# Changes to a nanobody against a bacterial VRR-NUC domain-containing protein

Target, a bacterial VRR-NUC domain-containing protein: MGIKKQPEYELQKAICRYLDVQYPRAIYLSDTVASVKLKIPQQMRNKAIQKSGVKIPDLLILEPRGAFSGLFIELKVDTPFKKNGELKAGDHLAGQMQTIKDLKQRGYYSCFSWGFEMTRTLIDRYFALADKN

Starting nanobody, numbered sequentially like the target: QVQLVESGGGLVQAGGSLRLSCAASGFTYSDYYNHWYRQAPGKEREWVAAINSDGSFIHYADSVKGRFTISRDNAKNTVYLQMNSLKPEDTAVYYCNVLVDDVFDPFPQYWGQGTQVTVSA

Predicted structure:
Amino acid sequence: MGIKKQPEYELQKAICRYLDVQYPRAIYLSDTVASVKLKIPQQMRNKAIQKSGVKIPDLLILEPRGAFSGLFIELKVDTPFKKNGELKAGDHLAGQMQTIKDLKQRGYYSCFSWGFEMTRTLIDRYFALADKN
Amino acid sequence: QVQLVESGGGLVQAGGSLRLSCAASGFTYSDYYNHWYRQAPGKEREWVAAINSDGSFIHYADSVKGRFTISRDNAKNTVYLQMNSLKPEDTAVYYCNVLVDDVFDPFPQYWGQGTQVTVSA
């Protein structure tokens, strides 16, 4: 397990702290290995207890609001989109986008979010849907 | 400028039907959700139904499942709420809502003015 700083981990921790302070009764699950480089035997162990072909977002806010059964956020430090609005290349990002689409079809809201301020705004807007039960 | 205009409300006896419409104008988003909300006197606004822009997401509150149907006509930029088997408990002002699904500015909302639905016993 590495000790070097990981900007994605620091973002994930900051968002979890924000949730703890601003929404203290909210239930969420945060992916504890999202920023960890795993050796091959550890990867094989984890694969055995995960759904194949699905790239679950880093942060699962398990709070129903409005039409949505929860808010599932794929956290990024920087935008995964090109300047023209298209998703950047790569099988990993494409897989994450497909999982986001699949989750949205199942009654969750799911998206990429990058940086603390954008993610904070997204979370606040989601919980404001609850004000209208 | 985005505008949402509801129509189709009115007075109906219990067991009857109404169809609400929500016409959108000044609206250029490609991905969004249309919601219906309702608010009865003295109560908080509650979510009723949702449909997204391509129709792949359709959901209802438990209190209206099987009685209400949400649909859309994208050629007219209009969303409908078909309300069947109406009950006095359905009496409320019904609001059309758009929730934008924009990857760069998530969740801005727009609201209509509301249309009154009154269901007599």
């Amino acid at each position: 397990m590495g000790i070097k700083k990981q900007p994605e981990y620091e973002l994930q921790k900051a968002i979890c702290r924000y949730l703890d302070v601003q929404y203290p009764r909210a239930i969420y699950l945060s992916d504890t290995v999202a920023s960890v480089k795993l050796k091959i035997p550890q990867q094989m162990r984890n694969k055995a207890i995960q759904k194949s072909g699905v790239k679950i977002p880093d942060l699962l806010i398990l709070e129903p609001r409005g039409a949505f059964s929860g808010l599932f956020i794929e956290l990024k430090v920087d935008t995964p989109f090109k300047k023209n609005g298209e998703l950047k290349a790569g099988d990993h990002l494409a897989g994450q986008m497909q999982t986001i689409k699949d989750l949205k079809q199942r009654g969750y809201y799911s998206c990429f979010s990058w940086g603390f301020e954008m993610t904070r705004t997204l979370i606040d807007r989601y919980f404001a849907l609850a004000d209208k039960n | 400028q985005v505008q949402l205009v509801e129509s189709g409300g009115g007075l109906v006896q219990a067991g009857g039907s109404l169809r609400l419409s929500c016409a959108a104008s000044g609206f250029t988003y490609s991905d969004y959700y249309n919601h219906w909300y309702r608010q009865a006197p003295g109560k908080e606004r509650e979510w009723v139904a949702a449909i997204n822009s391509d129709g792949s997401f359709i959901h209802y509150a438990d209190s209206v499942k099987g009685r209400f149907t949400i649909s859309r006509d994208n050629a007219k930029n209009t969303v409908y709420l078909q309300m069947n088997s109406l009950k006095p408990e359905d009496t409320a002002v019904y609001y059309c809502n758009v929730l934008v699904d924009d990857v760069f500015d998530p969740f801005p909302q727009y609201w209509g003015q509301g249309t009154q639905v009154t269901v007599s016993a």

All structures here were modeled, so every effect on binding is a prediction rather than a measurement.

## A50M and F107W

In the nanobody's CDR2, A50 grazed target A67, while in CDR3, F107 packed against target Y109, L122, R125 and Y126. Enlarging both was expected to reduce affinity sharply. No reliable complex emerged. Either side chain may have crowded the interface.

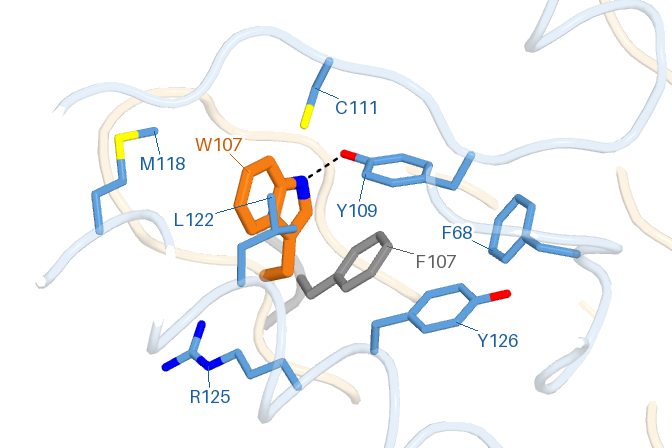
F107W near target Y109, L122, R125 and Y126, with the old side chain gray, the new one orange and target residues blue. Dashes in these pictures mark polar contacts in a single prediction; the text counts only contacts that most of the models share.

## F104L and F107S

Binder F104, in CDR3, lay against target F81, G85 and W114, and changed here together with F107. This candidate was expected to be a much weaker binder, and its placement was uncertain. Losing two rings probably removed nonpolar packing, though their effects could not be separated.

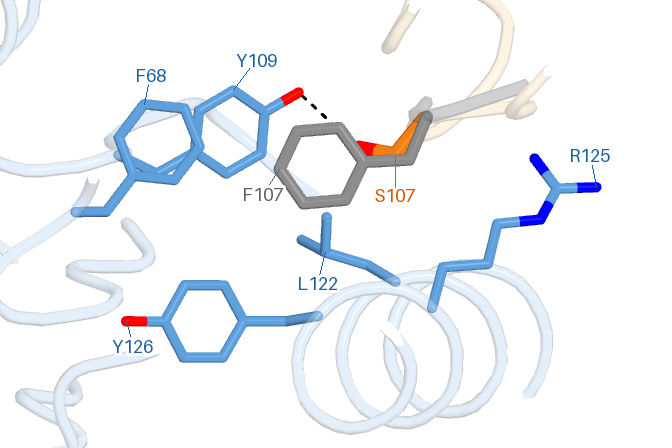
F107S beside target F68, Y109, L122, R125 and Y126.

## L99E

The CDR3 residue L99 rested on target F68 and L129. With glutamate there, predicted binding was greatly reduced. Modeling found no dependable binding mode, plausibly because a charge is costly to bury between hydrophobic side chains.

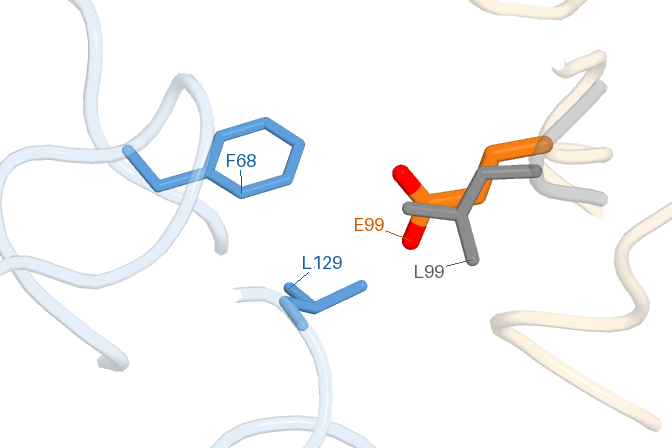
L99E with target F68 and L129.

## Q109S

Binder Q109, also in CDR3, only brushed target L129. Shortening it to serine was expected to reduce affinity. S109 kept no consistent contact with the target, suggesting that the longer side chain's reach mattered.

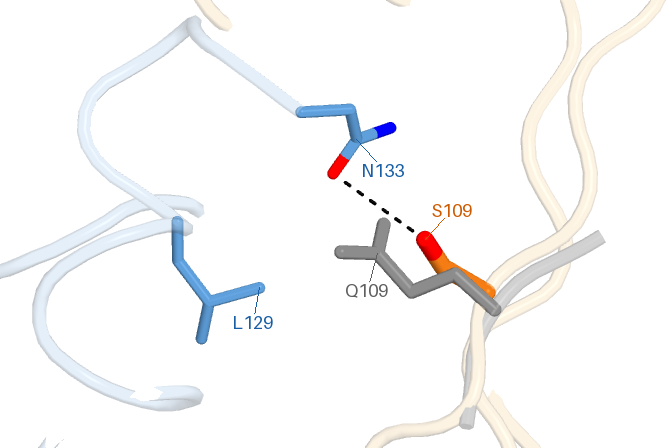
Q109S near target L129 and N133.

## F107N

This candidate changed only binder F107, the ring lying against target Y109, L122, R125 and Y126. Predicted binding fell steeply, and no convincing complex formed. A small polar amide was probably a poor match for this largely nonpolar pocket.

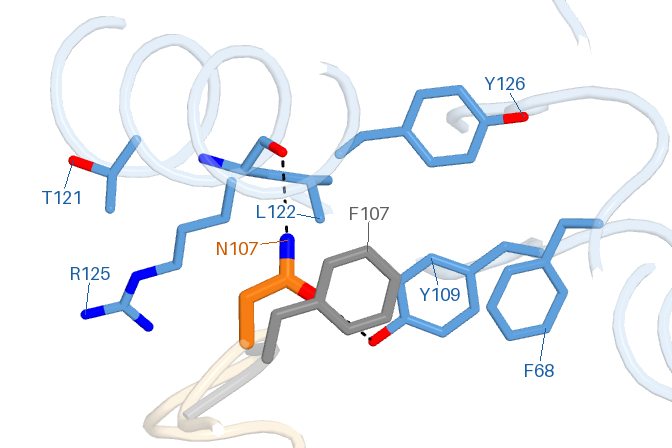
F107N among target Y109, T121, L122, R125 and Y126.

## Y33F

In CDR1, Y33 packed against target F68 and Y109. Removing its hydroxyl was expected to give a weaker binder. F33 retained both contacts, and framework W47 gained one with target K132, so the contacts did not explain the loss.

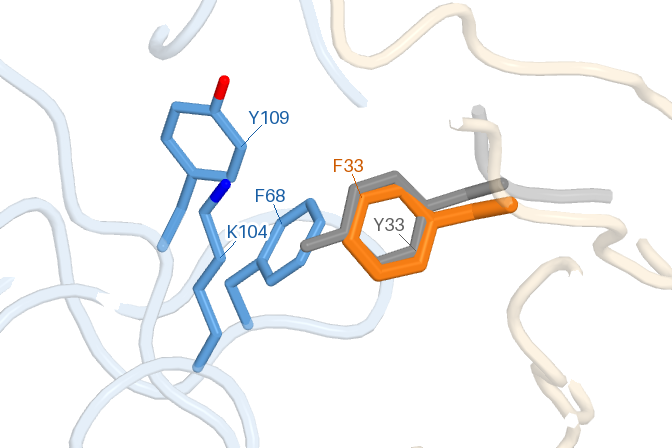
Y33F with target F68, K104 and Y109.

## D101I

D101 in CDR3 formed a salt bridge with target K104 and both hydrogen-bonded to and packed against target Y109. Isoleucine was expected to reduce affinity severely. The candidate had no trustworthy placement, probably because a hydrocarbon side chain can supply neither polar interaction.

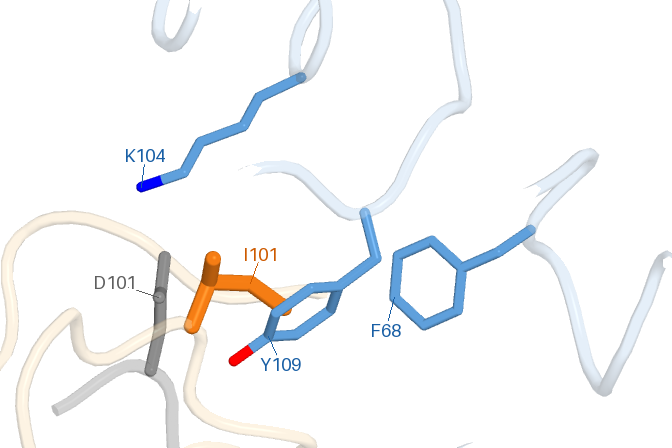
D101I beside target F68, K104 and Y109.

## Y33L and F107V

Both binder rings touched target Y109, with Y33 also reaching F68 and F107 reaching L122, R125 and Y126. Predicted binding was far poorer with the two aliphatic replacements, and the complex was poorly defined. They may have left gaps, but neither change was tested alone.

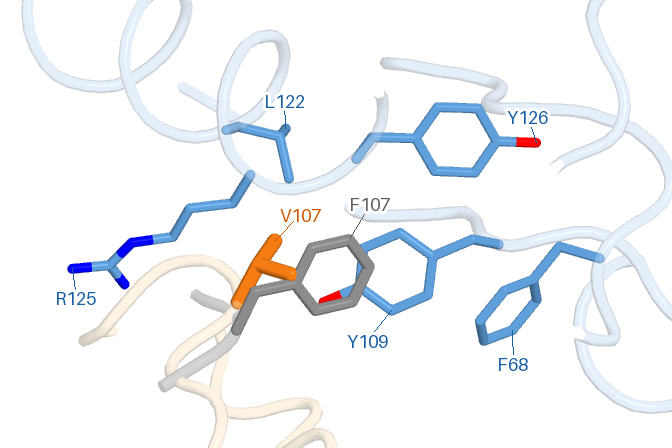
F107V near target F68, Y109, L122, R125 and Y126.

## Y33G and F107E

The same two binder residues flanking target Y109 became glycine and glutamate. A much weaker binder was expected. No reliable arrangement was found, perhaps because one change erased a packing side chain while the other put charge in a nonpolar site.

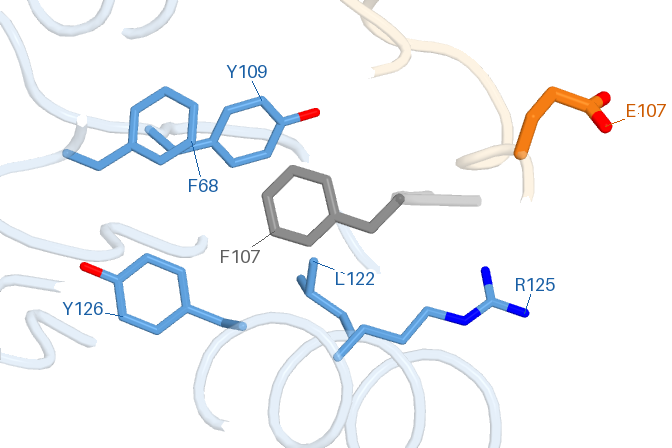
F107E, laid onto the parent's bound position, with target Y109, L122, R125 and Y126.

## H59N and Q109M

Binder H59 in CDR2 skimmed target G107, as binder Q109 did target L129. Predicted binding was essentially unchanged, and the parent sequence was kept. N59 hydrogen-bonded to the backbone of target A67, while M109 and binder F107 both packed on L129. The new contacts brought no evident net gain.

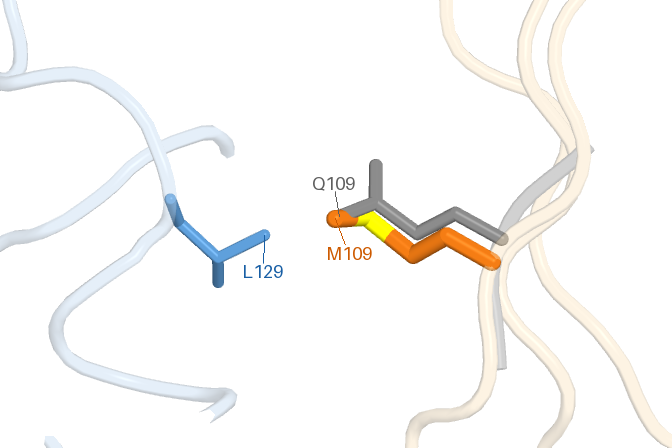
Q109M next to target L129.

## F107Q

Glutamine replaced binder F107 at its site beside target L122 and Y126. The change was expected to reduce affinity drastically and gave no credible complex. Though longer than asparagine, glutamine likely posed the same problem of burying an amide.

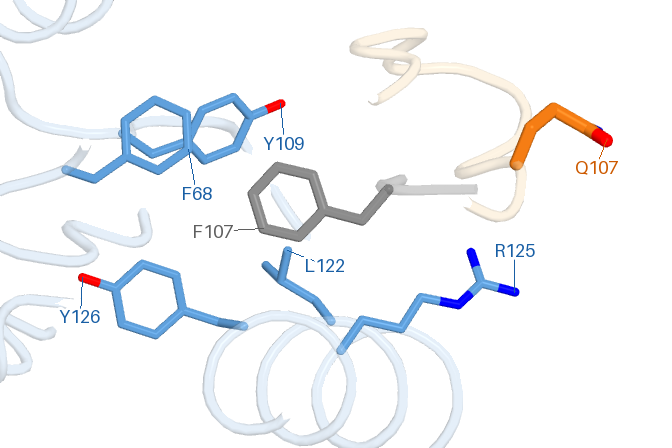
F107Q, laid onto the parent's bound position, with target Y109, L122, R125 and Y126.

## F107Y

This change added a hydroxyl to the binder ring that packed on target Y109, L122, R125 and Y126. Predicted binding was again greatly reduced, with no settled placement. The pocket may have lacked room or a hydrogen-bond partner for the extra group.

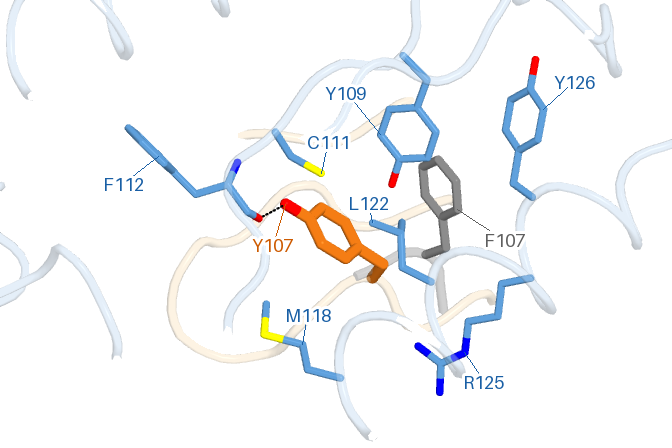
F107Y among target Y109, C111, M118, L122, R125 and Y126.

## F107E

Binder F107, whose neighbors included target R125, now became glutamate with no accompanying change. The candidate was expected to be a far weaker binder. No dependable complex appeared, suggesting that the nearby arginine could not offset the cost of burying a carboxylate.

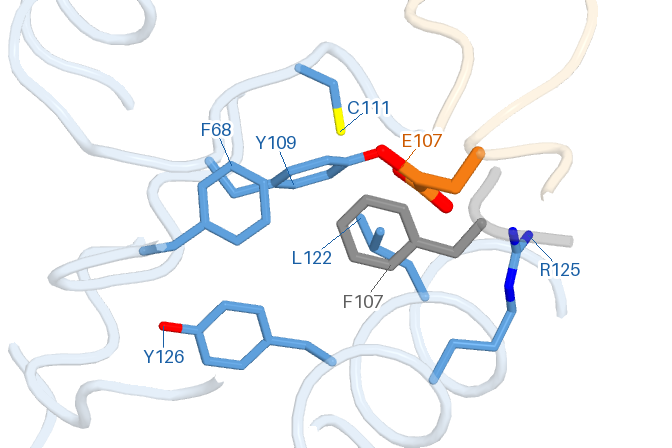
F107E beside target Y109, C111, L122, R125 and Y126.

## S30D and V103P

S30 in CDR1 had no lasting target contact, and V103 in CDR3 packed on target F81. Together the changes were expected to enhance affinity, and this candidate became the parent sequence. D30 likewise made no steady contact, while P103 still met F81. Proline may have stiffened the loop in a useful shape, but the contacts offered no explanation and neither change could be credited alone.

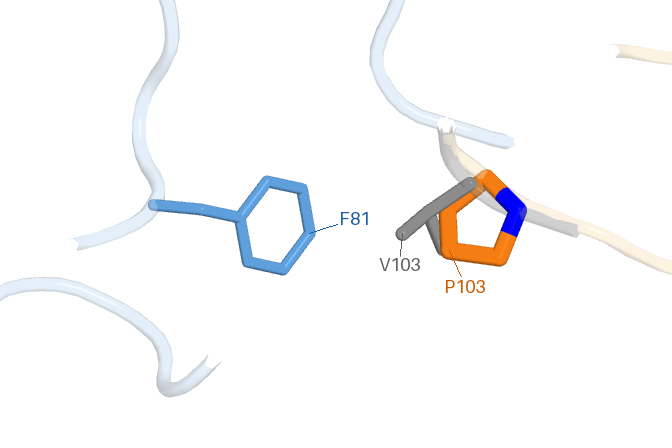
V103P against target F81.

## F107L

In the new parent sequence, binder F107, the neighbor of target Y109, L122, R125 and Y126, became leucine. Predicted binding was improved, and the change was carried forward with S30D and V103P. L107 kept all those contacts. Binder P106 gained packing on target Y109 and C111, and framework E46 gained a hydrogen bond to target N133. Leucine probably preserved the hydrophobic fit while letting the loop settle closer.

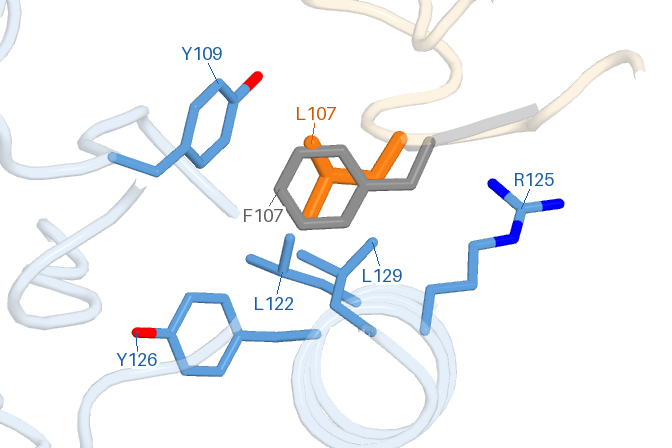
F107L with target Y109, L122, R125, Y126 and L129.

## Y33F in the updated parent sequence

Binder Y33, which lay against target F68 and Y109, again became phenylalanine. This was expected to reduce affinity, so tyrosine stayed. F33 made the same packing contacts. The repeated loss suggested a role for the hydroxyl that the contacts did not reveal.

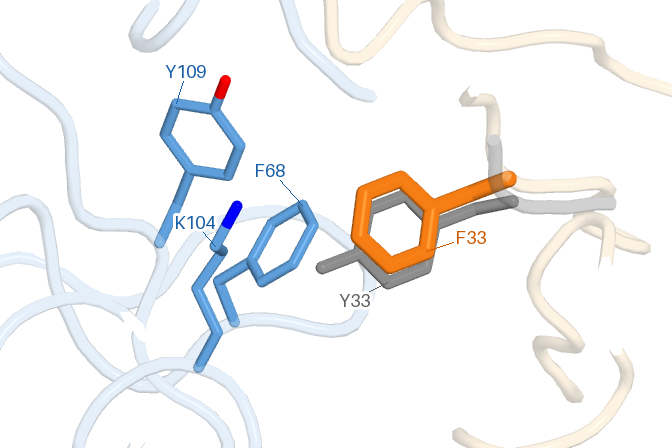
Y33F near target F68, K104 and Y109.

## The resulting nanobody

The best design carried S30D, V103P and F107L. It was expected to be a much stronger binder than the starting nanobody, and its interface was modeled with confidence.

Final sequence: QVQLVESGGGLVQAGGSLRLSCAASGFTYDDYYNHWYRQAPGKEREWVAAINSDGSFIHYADSVKGRFTISRDNAKNTVYLQMNSLKPEDTAVYYCNVLVDDPFDPLPQYWGQGTQVTVSA

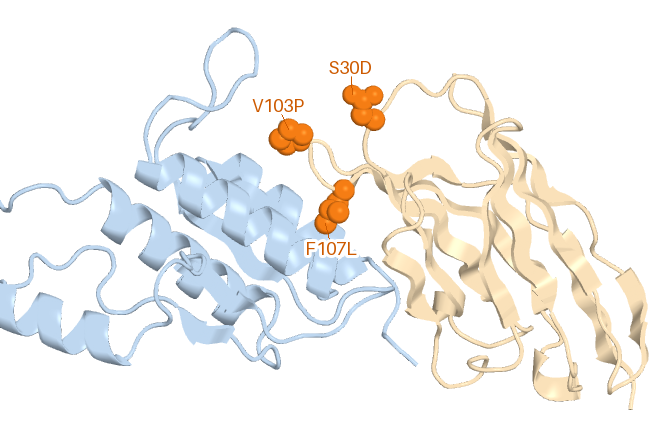
The whole final complex, with the target pale blue, the nanobody pale orange and side chains that differ from the start as orange spheres.

## What this target wants from a binder

The predictions favored an interface carried mainly by CDR3. At binder position 107, against target Y109, L122, R125 and Y126, they favored a medium-sized hydrophobic side chain, with leucine ahead of phenylalanine. Asparagine, glutamine, glutamate and tyrosine each fared badly there. So did tryptophan, serine and valine, though only alongside other changes.

They also favored leucine over a charge at binder position 99, facing target F68 and L129, and aspartate over a hydrophobic residue at 101, facing target K104 and Y109. Position 33 did better with tyrosine than phenylalanine, and position 109 with glutamine than short serine. D30 and P103 were favored as a pair.

Other modeled contacts were never probed by a single change. Binder F104 lay on target F81, G85 and W114, D105 formed a salt bridge with target R125, and P106 packed on target Y109, C111, M118 and L122. Binder W47 and F57 covered the target loop around A67, while Y37, E46 and W47 met the target's C-terminal tail.

Overall, the predictions favored snug nonpolar packing with the salt bridges left intact, and disfavored polar groups at binder position 107 or a negative charge at 99.